# Mutating a minibinder against a Pontibacter anti-sigma factor antagonist

The target is an anti-sigma factor antagonist from Pontibacter, or possibly one domain of that protein.

Target sequence: MKQFDVTTEQLGEIAIVRLKGELDASTSPVADTAMSEALKSTSKAVLIDCSALTYISSAGLGAVLSTYHDCNHRSVQLFLYGLQPKIKSVLNILGLEKVIPIATTEKEALYAVNGKAL

The binding site is largely helical, and the design facing it is a 92-residue minibinder.

Starting design: SEEEKSDNELYQLLAPVLERLFELFDEAKDMLENHGGELSEKEREKYKALMVYLRDSIEEQIEYMKPVKAFRKVEGEYQRRYEKVKREVAEQ

The predicted pose of the binder on its target:
């Protein structure tokens, strides 16, 4: 069984969901649950920490897109950050860098969600 | 209805991923069929492996999209395209 772990932190009105390992069809239910709970617990933004994410399948990307869709419906911002080069290349090849908001670091993601309030 | 609008919006986010996977598969196949003489044996094996990976990715995406009602209306067309992909992989 592939190792996959997810943790969630609250930072005021922002939820941070930290992904570790491989996100695919077998692990996407765990990720879906965590991201859904994070969205229910926040009013401003959900940040997805991908720095420990080592693999993502199309089903895993579907889970991220479903979360993005749900965030949009609730007027909650979504940002991915910390993408490893291989994972970023997968998103780029699939054209998703134009759809999903992406930052390089957690600091940049936090700035982006707070900077819109200026 | 709002449920139908939300379902359609989700479909519109997910469907381009599936279409892109089919496009990438066709590109890898074209490379082998029309440019194979320009490729080393190692490069040819990489494109064959990519076709297998993309076949499996297409299947996975189709399975992920089955709960989406808008997808169910067109699922048959995608299943037929996927069956063609499976045959084309087997021919390599």
């Amino acid at each position: 069984m592939k190792q996959f772990d997810v943790t969630t932190e609250q930072l005021g009105e922002i939820a941070i969901v930290r992904l570790k390992g491989e996100l695919d069809a077998s692990t996407s239910p765990v990720a879906d649950t965590a991201m859904s709970e994070a969205l229910k617990s926040t009013s401003k933004a959900v940040l997805i920490d991908c720095s420990a994410l080592t693999y993502i399948s199309s089903a895993g990307l579907g889970a991220v897109l479903s979360t993005y869709h749900d965030c949009n419906h609730r007027s909650v911002q979504l940002f991915l950050y910390g993408l490893q080069p291989k994972i970023k290349s997968v998103l780029n090849i699939l054209g998703l860098e134009k759809v999903i908001p992406i930052a390089t670091t957690e600091k940049e993601a936090l700035y982006a969600v707070n900077g819109k309030a200026l | 209805s709002e449920e139908e609008k939300s379902d359609n919006e989700l479909y519109q986010l997910l469907a381009p991923v599936l279409e892109r996977l089919f496009e990438l598969f066709d590109e890898a196949k074209d490379m082998l069929e029309n440019h194979g003489g320009e490729l080393s044996e190692k490069e040819r094996e990489k494109y064959k492996a990519l076709m297998v990976y993309l076949r499996d990715s297409i299947e996975e995406q189709i399975e992920y999209m089955k709960p989406v009602k808008a997808f169910r209306k067109v699922e048959g067309e995608y299943q037929r395209r996927y069956e063609k992909v499976k045959r084309e992989v087997a021919e390599q």

On the target, loop residues D24, A25, Y55 and S57 lie near the start of a helix. That helix presents the small residues S58, A59, G62, A63 and S66, along with the larger L65, Y68, H69 and H73. Alongside it, I93, L94, L96 and V99 form a hydrophobic patch. The binder meets this surface with its first two helices.

All structures and binding outcomes here are computed, and none comes from an experiment. Each candidate applies script-chosen mutations to the best binder so far, which I call the working design.

## Candidate 1: S57->D

The predicted binding verdict on S57->D is a large improvement. Binder S57, in helix 2, hydrogen-bonds to target S58 through its backbone. Aspartate keeps that bond, adds bonds to the backbone and side chain of S58, and rests against it. Binder Y53 also picks up hydrogen bonding and packing with target Y55.

A short, negatively charged side chain suits the exposed amides at the start of a helix, which may explain the gain. D57 joins the working design.

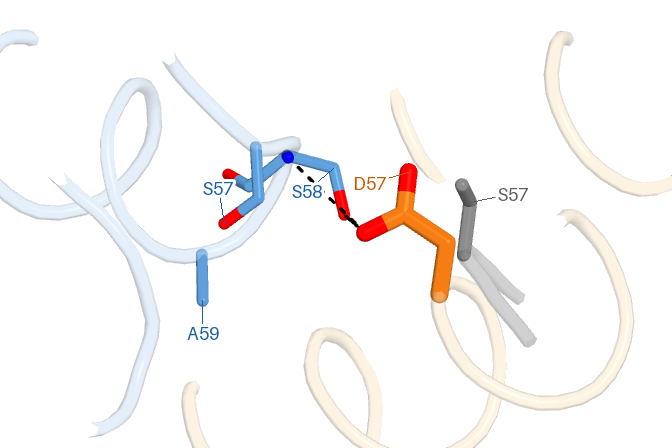
S57->D beside target S57, S58 and A59, with the old side chain in gray, the new one in orange and target residues in blue. Each close-up shows one of several predicted models, with close polar atoms joined by dashes; the discussion ignores those that don't recur across predictions.

## Candidate 2: Y64->F

Swap in Y64->F and the design ends up a much weaker binder in the prediction. Binder Y64, in helix 2, lies over target G62 and A63 and hydrogen-bonds to S66 and the G62 backbone. Phenylalanine keeps the ring contacts but lacks the hydroxyl, and binder D57 also stops packing against target S58. Losing those bonds with nothing in return is the likely cost, and Y64 stays.

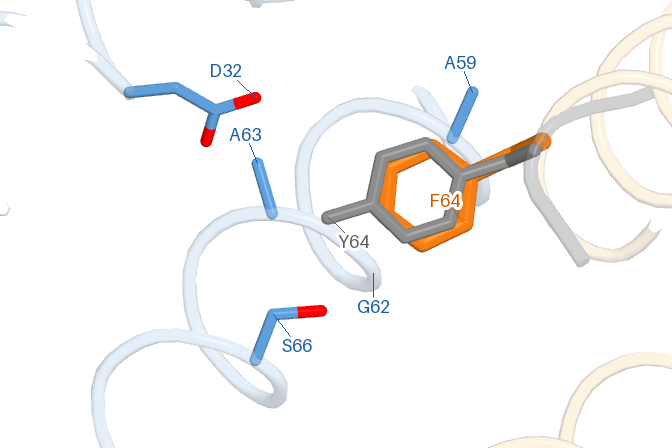
Y64->F near target G62, A63 and S66.

## Candidate 3: R20->E

The way I see it, R20->E is a large loss for predicted binding. From helix 1, binder R20 hydrogen-bonds to the backbone of target I93 and leans on L94. The mutant cannot be placed reliably on the target, so its contacts are unknown. Glutamate is shorter and cannot donate a hydrogen bond to a backbone carbonyl, a plausible reason. R20 is kept.

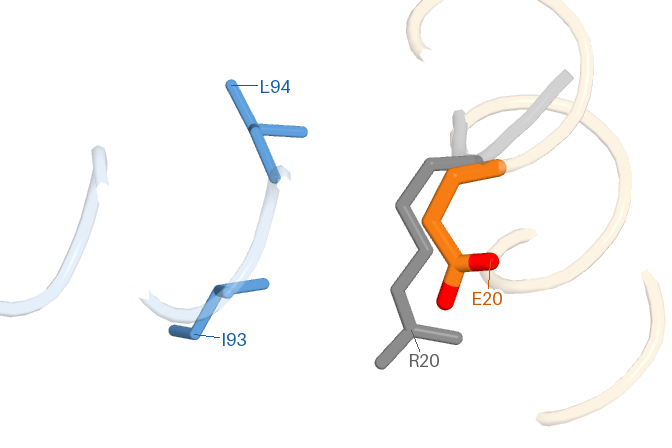
R20->E overlaid on the earlier design's pose, with target I93 and L94.

## Candidate 4: R44->K and Y64->F

Against the target, R44->K with Y64->F makes for a worse predicted binder. Neither arginine nor lysine at binder position 44, in helix 2, touches the target consistently. Binder F64 again covers target G62 and A63 without tyrosine's hydrogen bonds. Candidate 2 makes it the likelier culprit, though the contacts do not explain the milder drop here. Neither mutation is kept.

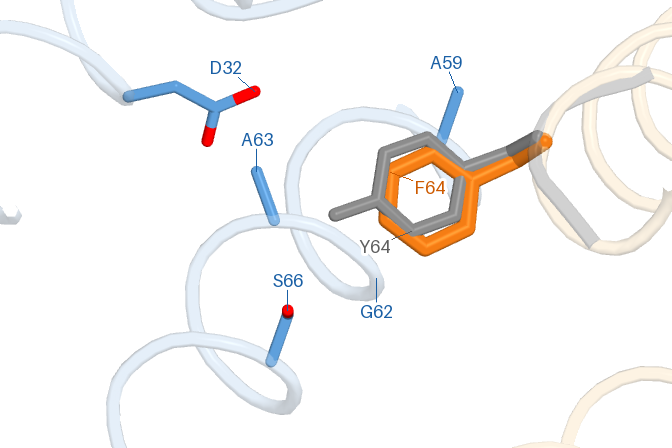
The Y64->F mutation of this pair, with target G62, A63 and S66.

## Candidate 5: L14->Q

Relative to the working design, L14->Q is expected to bind far worse. Binder L14, in helix 1, nestles against target G62 and L65, while the glutamine version finds no dependable binding position. Burying a polar amide on this nonpolar surface probably strips it of water without offering a partner. The leucine stays.

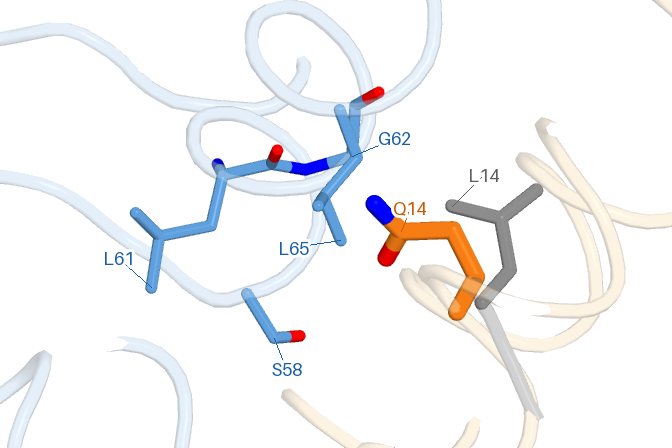
L14->Q superimposed on the earlier design's pose, with target S58, L61, G62 and L65.

## Candidate 6: P67->G

For P67->G, the computed verdict is improved binding. Binder position 67, in helix 2, makes no lasting contact with the target as either residue, so contacts do not explain the result. Removing proline's rigid ring might let the nearby backbone settle differently. The working design now carries D57 and G67.

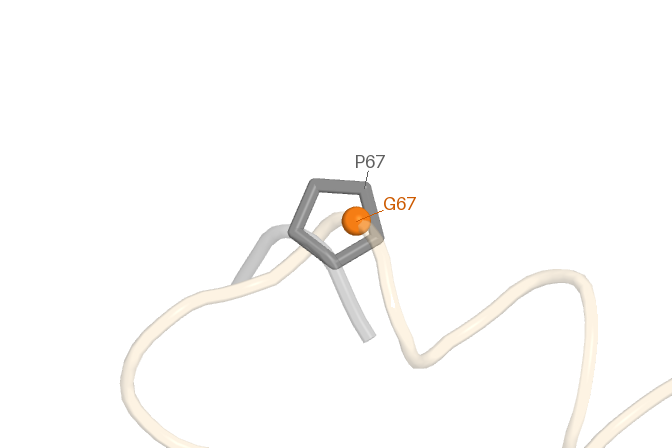
P67->G, with no target residue close enough to draw.

## Candidate 7: R44->K and Y64->F

Put R44->K and Y64->F into the updated design and its predicted binding ends up weaker. Binder position 44 still has no regular target partner, and F64 gives up the bonds to target G62 and S66. Binder S6 gains hydrogen bonding and packing with target H73, apparently too little to compensate. The pair is dropped.

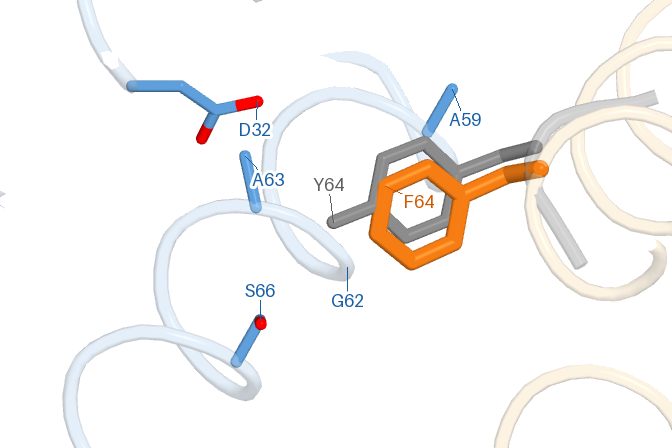
Y64->F from this pair, facing target A59, G62, A63 and S66.

## Candidate 8: Y64->F

I read Y64->F alone as a loss for modelled binding. The ring still sits on target G62 and A63, with the hydroxyl's bonds gone. This matches candidate 7 and suggests that R44->K mattered little there. The working design is unchanged.

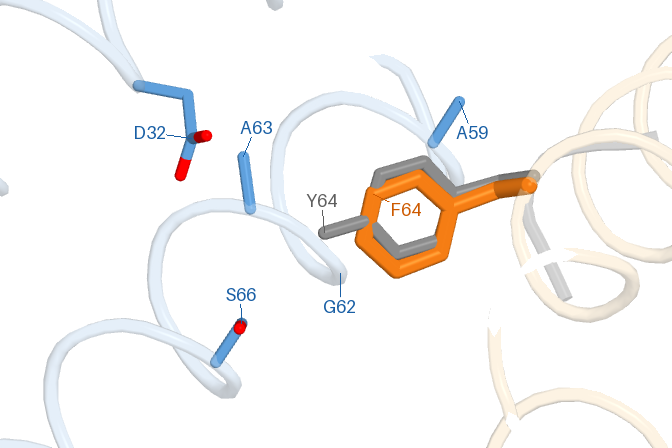
Y64->F alongside target G62, A63 and S66.

## Candidate 9: E9->R

E9->R makes for a far worse binder against this target, as computed. In the working design, E9 on helix 1 hydrogen-bonds to target H73. With arginine, no trustworthy arrangement of the complex emerges. Replacing an acceptor with a longer, positive donor probably spoils the pairing with histidine, and E9 remains.

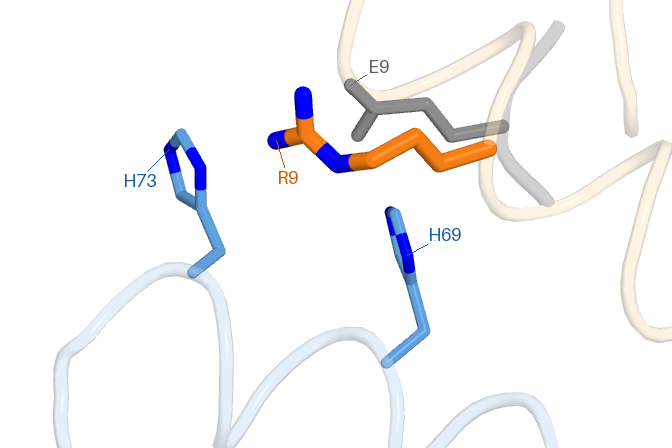
E9->R near target H69 and H73.

## Candidate 10: E9->D

Compared with the working design, E9->D is predicted to bind worse. Aspartate retains the charge but is a carbon shorter. It loses the bond to target H73 and only grazes H69. Together with the arginine result, this suggests that reach matters as well as charge. The mutation is set aside.

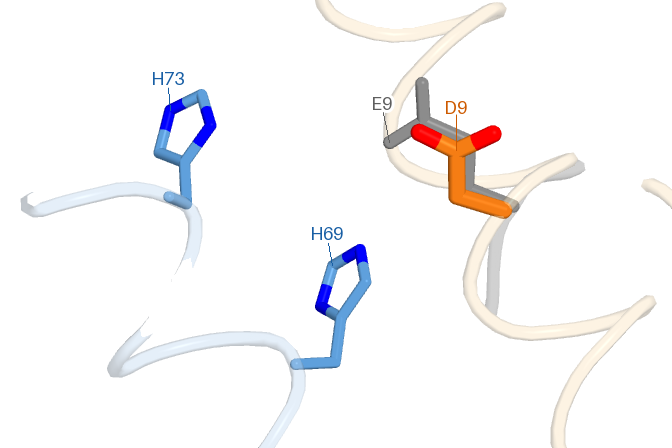
E9->D beside target H69 and H73.

## Candidate 11: D57->G

The verdict on D57->G is sharply worsened predicted binding. Binder D57 packs and hydrogen-bonds at target S58, whereas the glycine variant has no reliable placement. Glycine removes the carboxylate and may also loosen helix 2 at the interface. D57 stays.

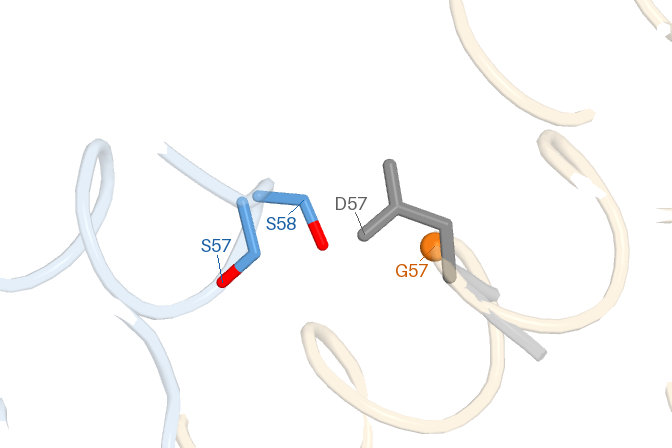
D57->G with target S57 and S58.

## Candidate 12: L13->E and Y53->Q

Swap in L13->E and Y53->Q and the modelled binder ends up much weaker. Binder L13, in helix 1, rests against target H69, while Y53, in helix 2, packs and hydrogen-bonds with target Y55. The mutant's position on the target is uncertain. Both mutations trade a packing surface for a flexible polar group, so either could be responsible. Neither is carried forward.

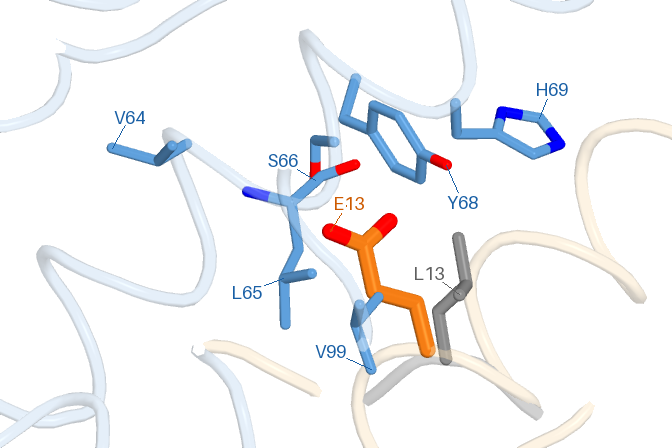
L13->E laid onto the earlier design's pose, with target residues including L65, Y68 and H69.

## Candidate 13: L13->Q and Y64->S

As I see it, L13->Q with Y64->S is a heavy loss for predicted binding. Glutamine replaces the leucine against target H69, and serine removes the ring covering target G62 and A63. No convincing complex is found. Serine has a hydroxyl but is probably too short to use it as tyrosine does. The effects cannot be separated, and both mutations are discarded.

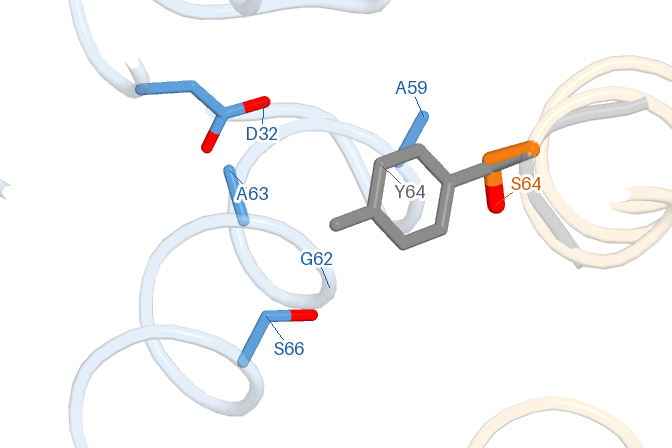
Y64->S overlaid on the earlier design's pose, near target G62, A63 and S66.

## Candidate 14: D57->R

Against the target, D57->R makes for a far worse predicted binder. Aspartate's close fit at target S58 gives way to a complex too uncertain to interpret. Serine, glycine and arginine have now all fared much worse here, supporting the idea that the start of the target helix prefers a compact acid. D57 is retained.

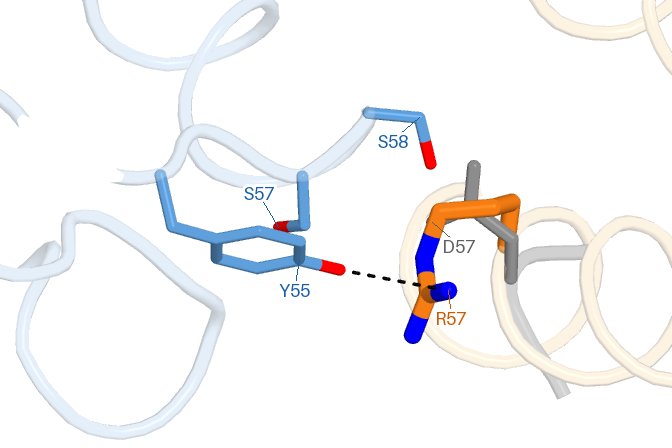
D57->R near target Y55, S57 and S58.

## Candidate 15: E9->D and Y53->W

Relative to the working design, E9->D with Y53->W is expected to bind far worse. Binder D9 again loses target H73 and just brushes H69. Binder W53 still hydrogen-bonds to target Y55 but no longer packs against it. Since E9->D alone costs less, the bulkier ring probably adds a penalty. Neither is kept.

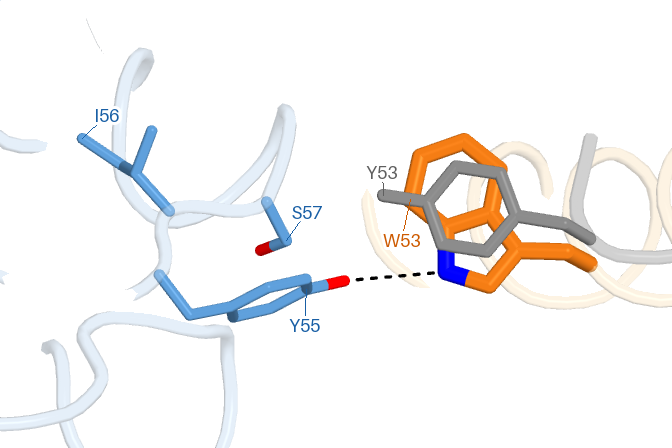
Y53->W beside target Y55, I56 and S57.

## Candidate 16: S6->K and Y53->L

The computed verdict for S6->K with Y53->L is much worse binding. Binder S6, early in helix 1, hydrogen-bonds to target H69 through both backbone and side chain, and Y53 engages target Y55. The mutant cannot be positioned with confidence. Lysine may crowd the histidine, and leucine has no hydroxyl to offer, but the blame cannot be assigned. Both are dropped.

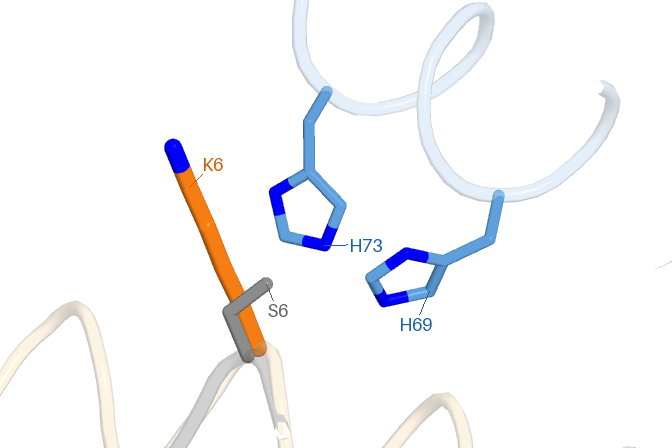
S6->K with target H69 and H73.

## Candidate 17: Q61->M and Y64->F

Swap in Q61->M and Y64->F and the design ends up a much stronger predicted binder. Binder M61, in helix 2, lies against target S58 as glutamine did. F64 loses tyrosine's hydrogen bonds but now covers target A59 as well as G62 and A63. Binder L21 also reaches target S58, and binder S6 hydrogen-bonds to target H73.

Y64->F alone hurts this same working design in candidate 8, so adding M61 is what reverses the result. Perhaps the neighboring nonpolar side chains settle together well enough to repay the lost bonds. Q61->M is never tried alone, so whether F64 helps it is unknown. Both enter the working design.

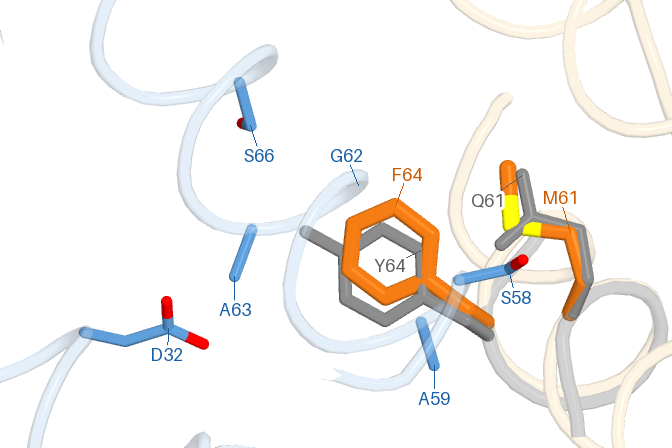
Q61->M and Y64->F with target S58, A59, G62, A63 and S66.

## Candidate 18: L14->A and L24->S

To my eye, L14->A with L24->S is a large loss for computed binding. Both shrink side chains on helix 1. Binder A14 loses target G62 and scarcely reaches L65, while S24 gives up leucine's contact with target I93. Binder V17 gains target L94, but binder L10 and F64 lose their packing against target S66 and A63, respectively. Thinner hydrophobic packing is the likely cause, with each mutation's share unknown. Neither is kept.

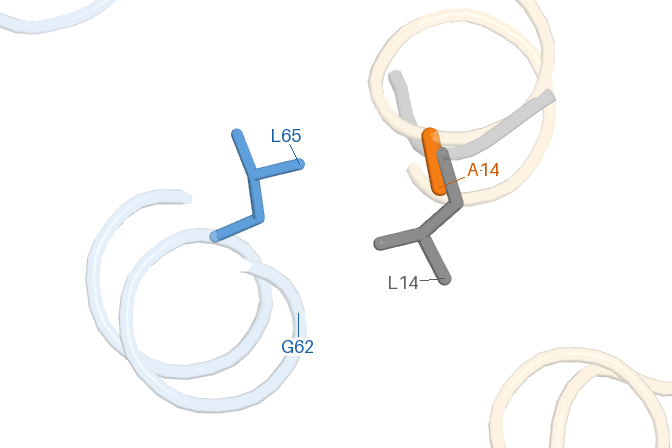
L14->A beside target G62 and L65.

## The final design

The best design is candidate 17, which carries S57->D, Q61->M, Y64->F and P67->G. It is predicted to bind far better than the starting design, and its interface is modelled with confidence.

Final sequence: SEEEKSDNELYQLLAPVLERLFELFDEAKDMLENHGGELSEKEREKYKALMVYLRDDIEEMIEFMKGVKAFRKVEGEYQRRYEKVKREVAEQ

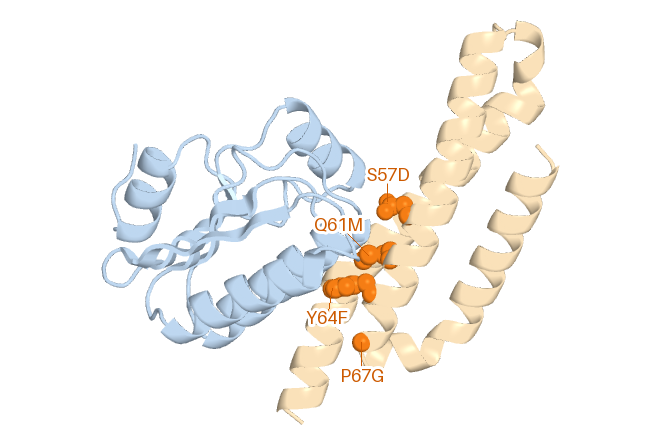
The whole final complex, with the target in pale blue, the binder in pale orange and side chains that differ from the start as orange spheres.

## What this target wants from a binder

On binder helix 2, the predictions favor a short acid at position 57 to hydrogen-bond with target S58, and tyrosine at 53 against target Y55, though that position is only varied in pairs. They also favor methionine at 61 together with phenylalanine at 64, covering the small target residues from S58 to A63. Binder E60, never varied, bonds to target S57 and the A25 backbone, but sits near the like charge of target D24.

On helix 1, they favor leucine at 14 against target G62 and L65, within a nonpolar stripe that includes binder L10, V17, L21 and L24. Arginine at 20 reaches the backbone of target I93, and a small polar residue at 6 meets target H69 and H73. Glutamate is the best residue tried at 9, although its bond to H73 is not among the final design's main contacts. Away from the interface, glycine is preferred to proline at 67.

The predictions argue against making the nonpolar stripe smaller or more polar, reversing the charge at binder positions 9, 20 or 57, and removing the hydroxyl at 64 while 61 is still glutamine.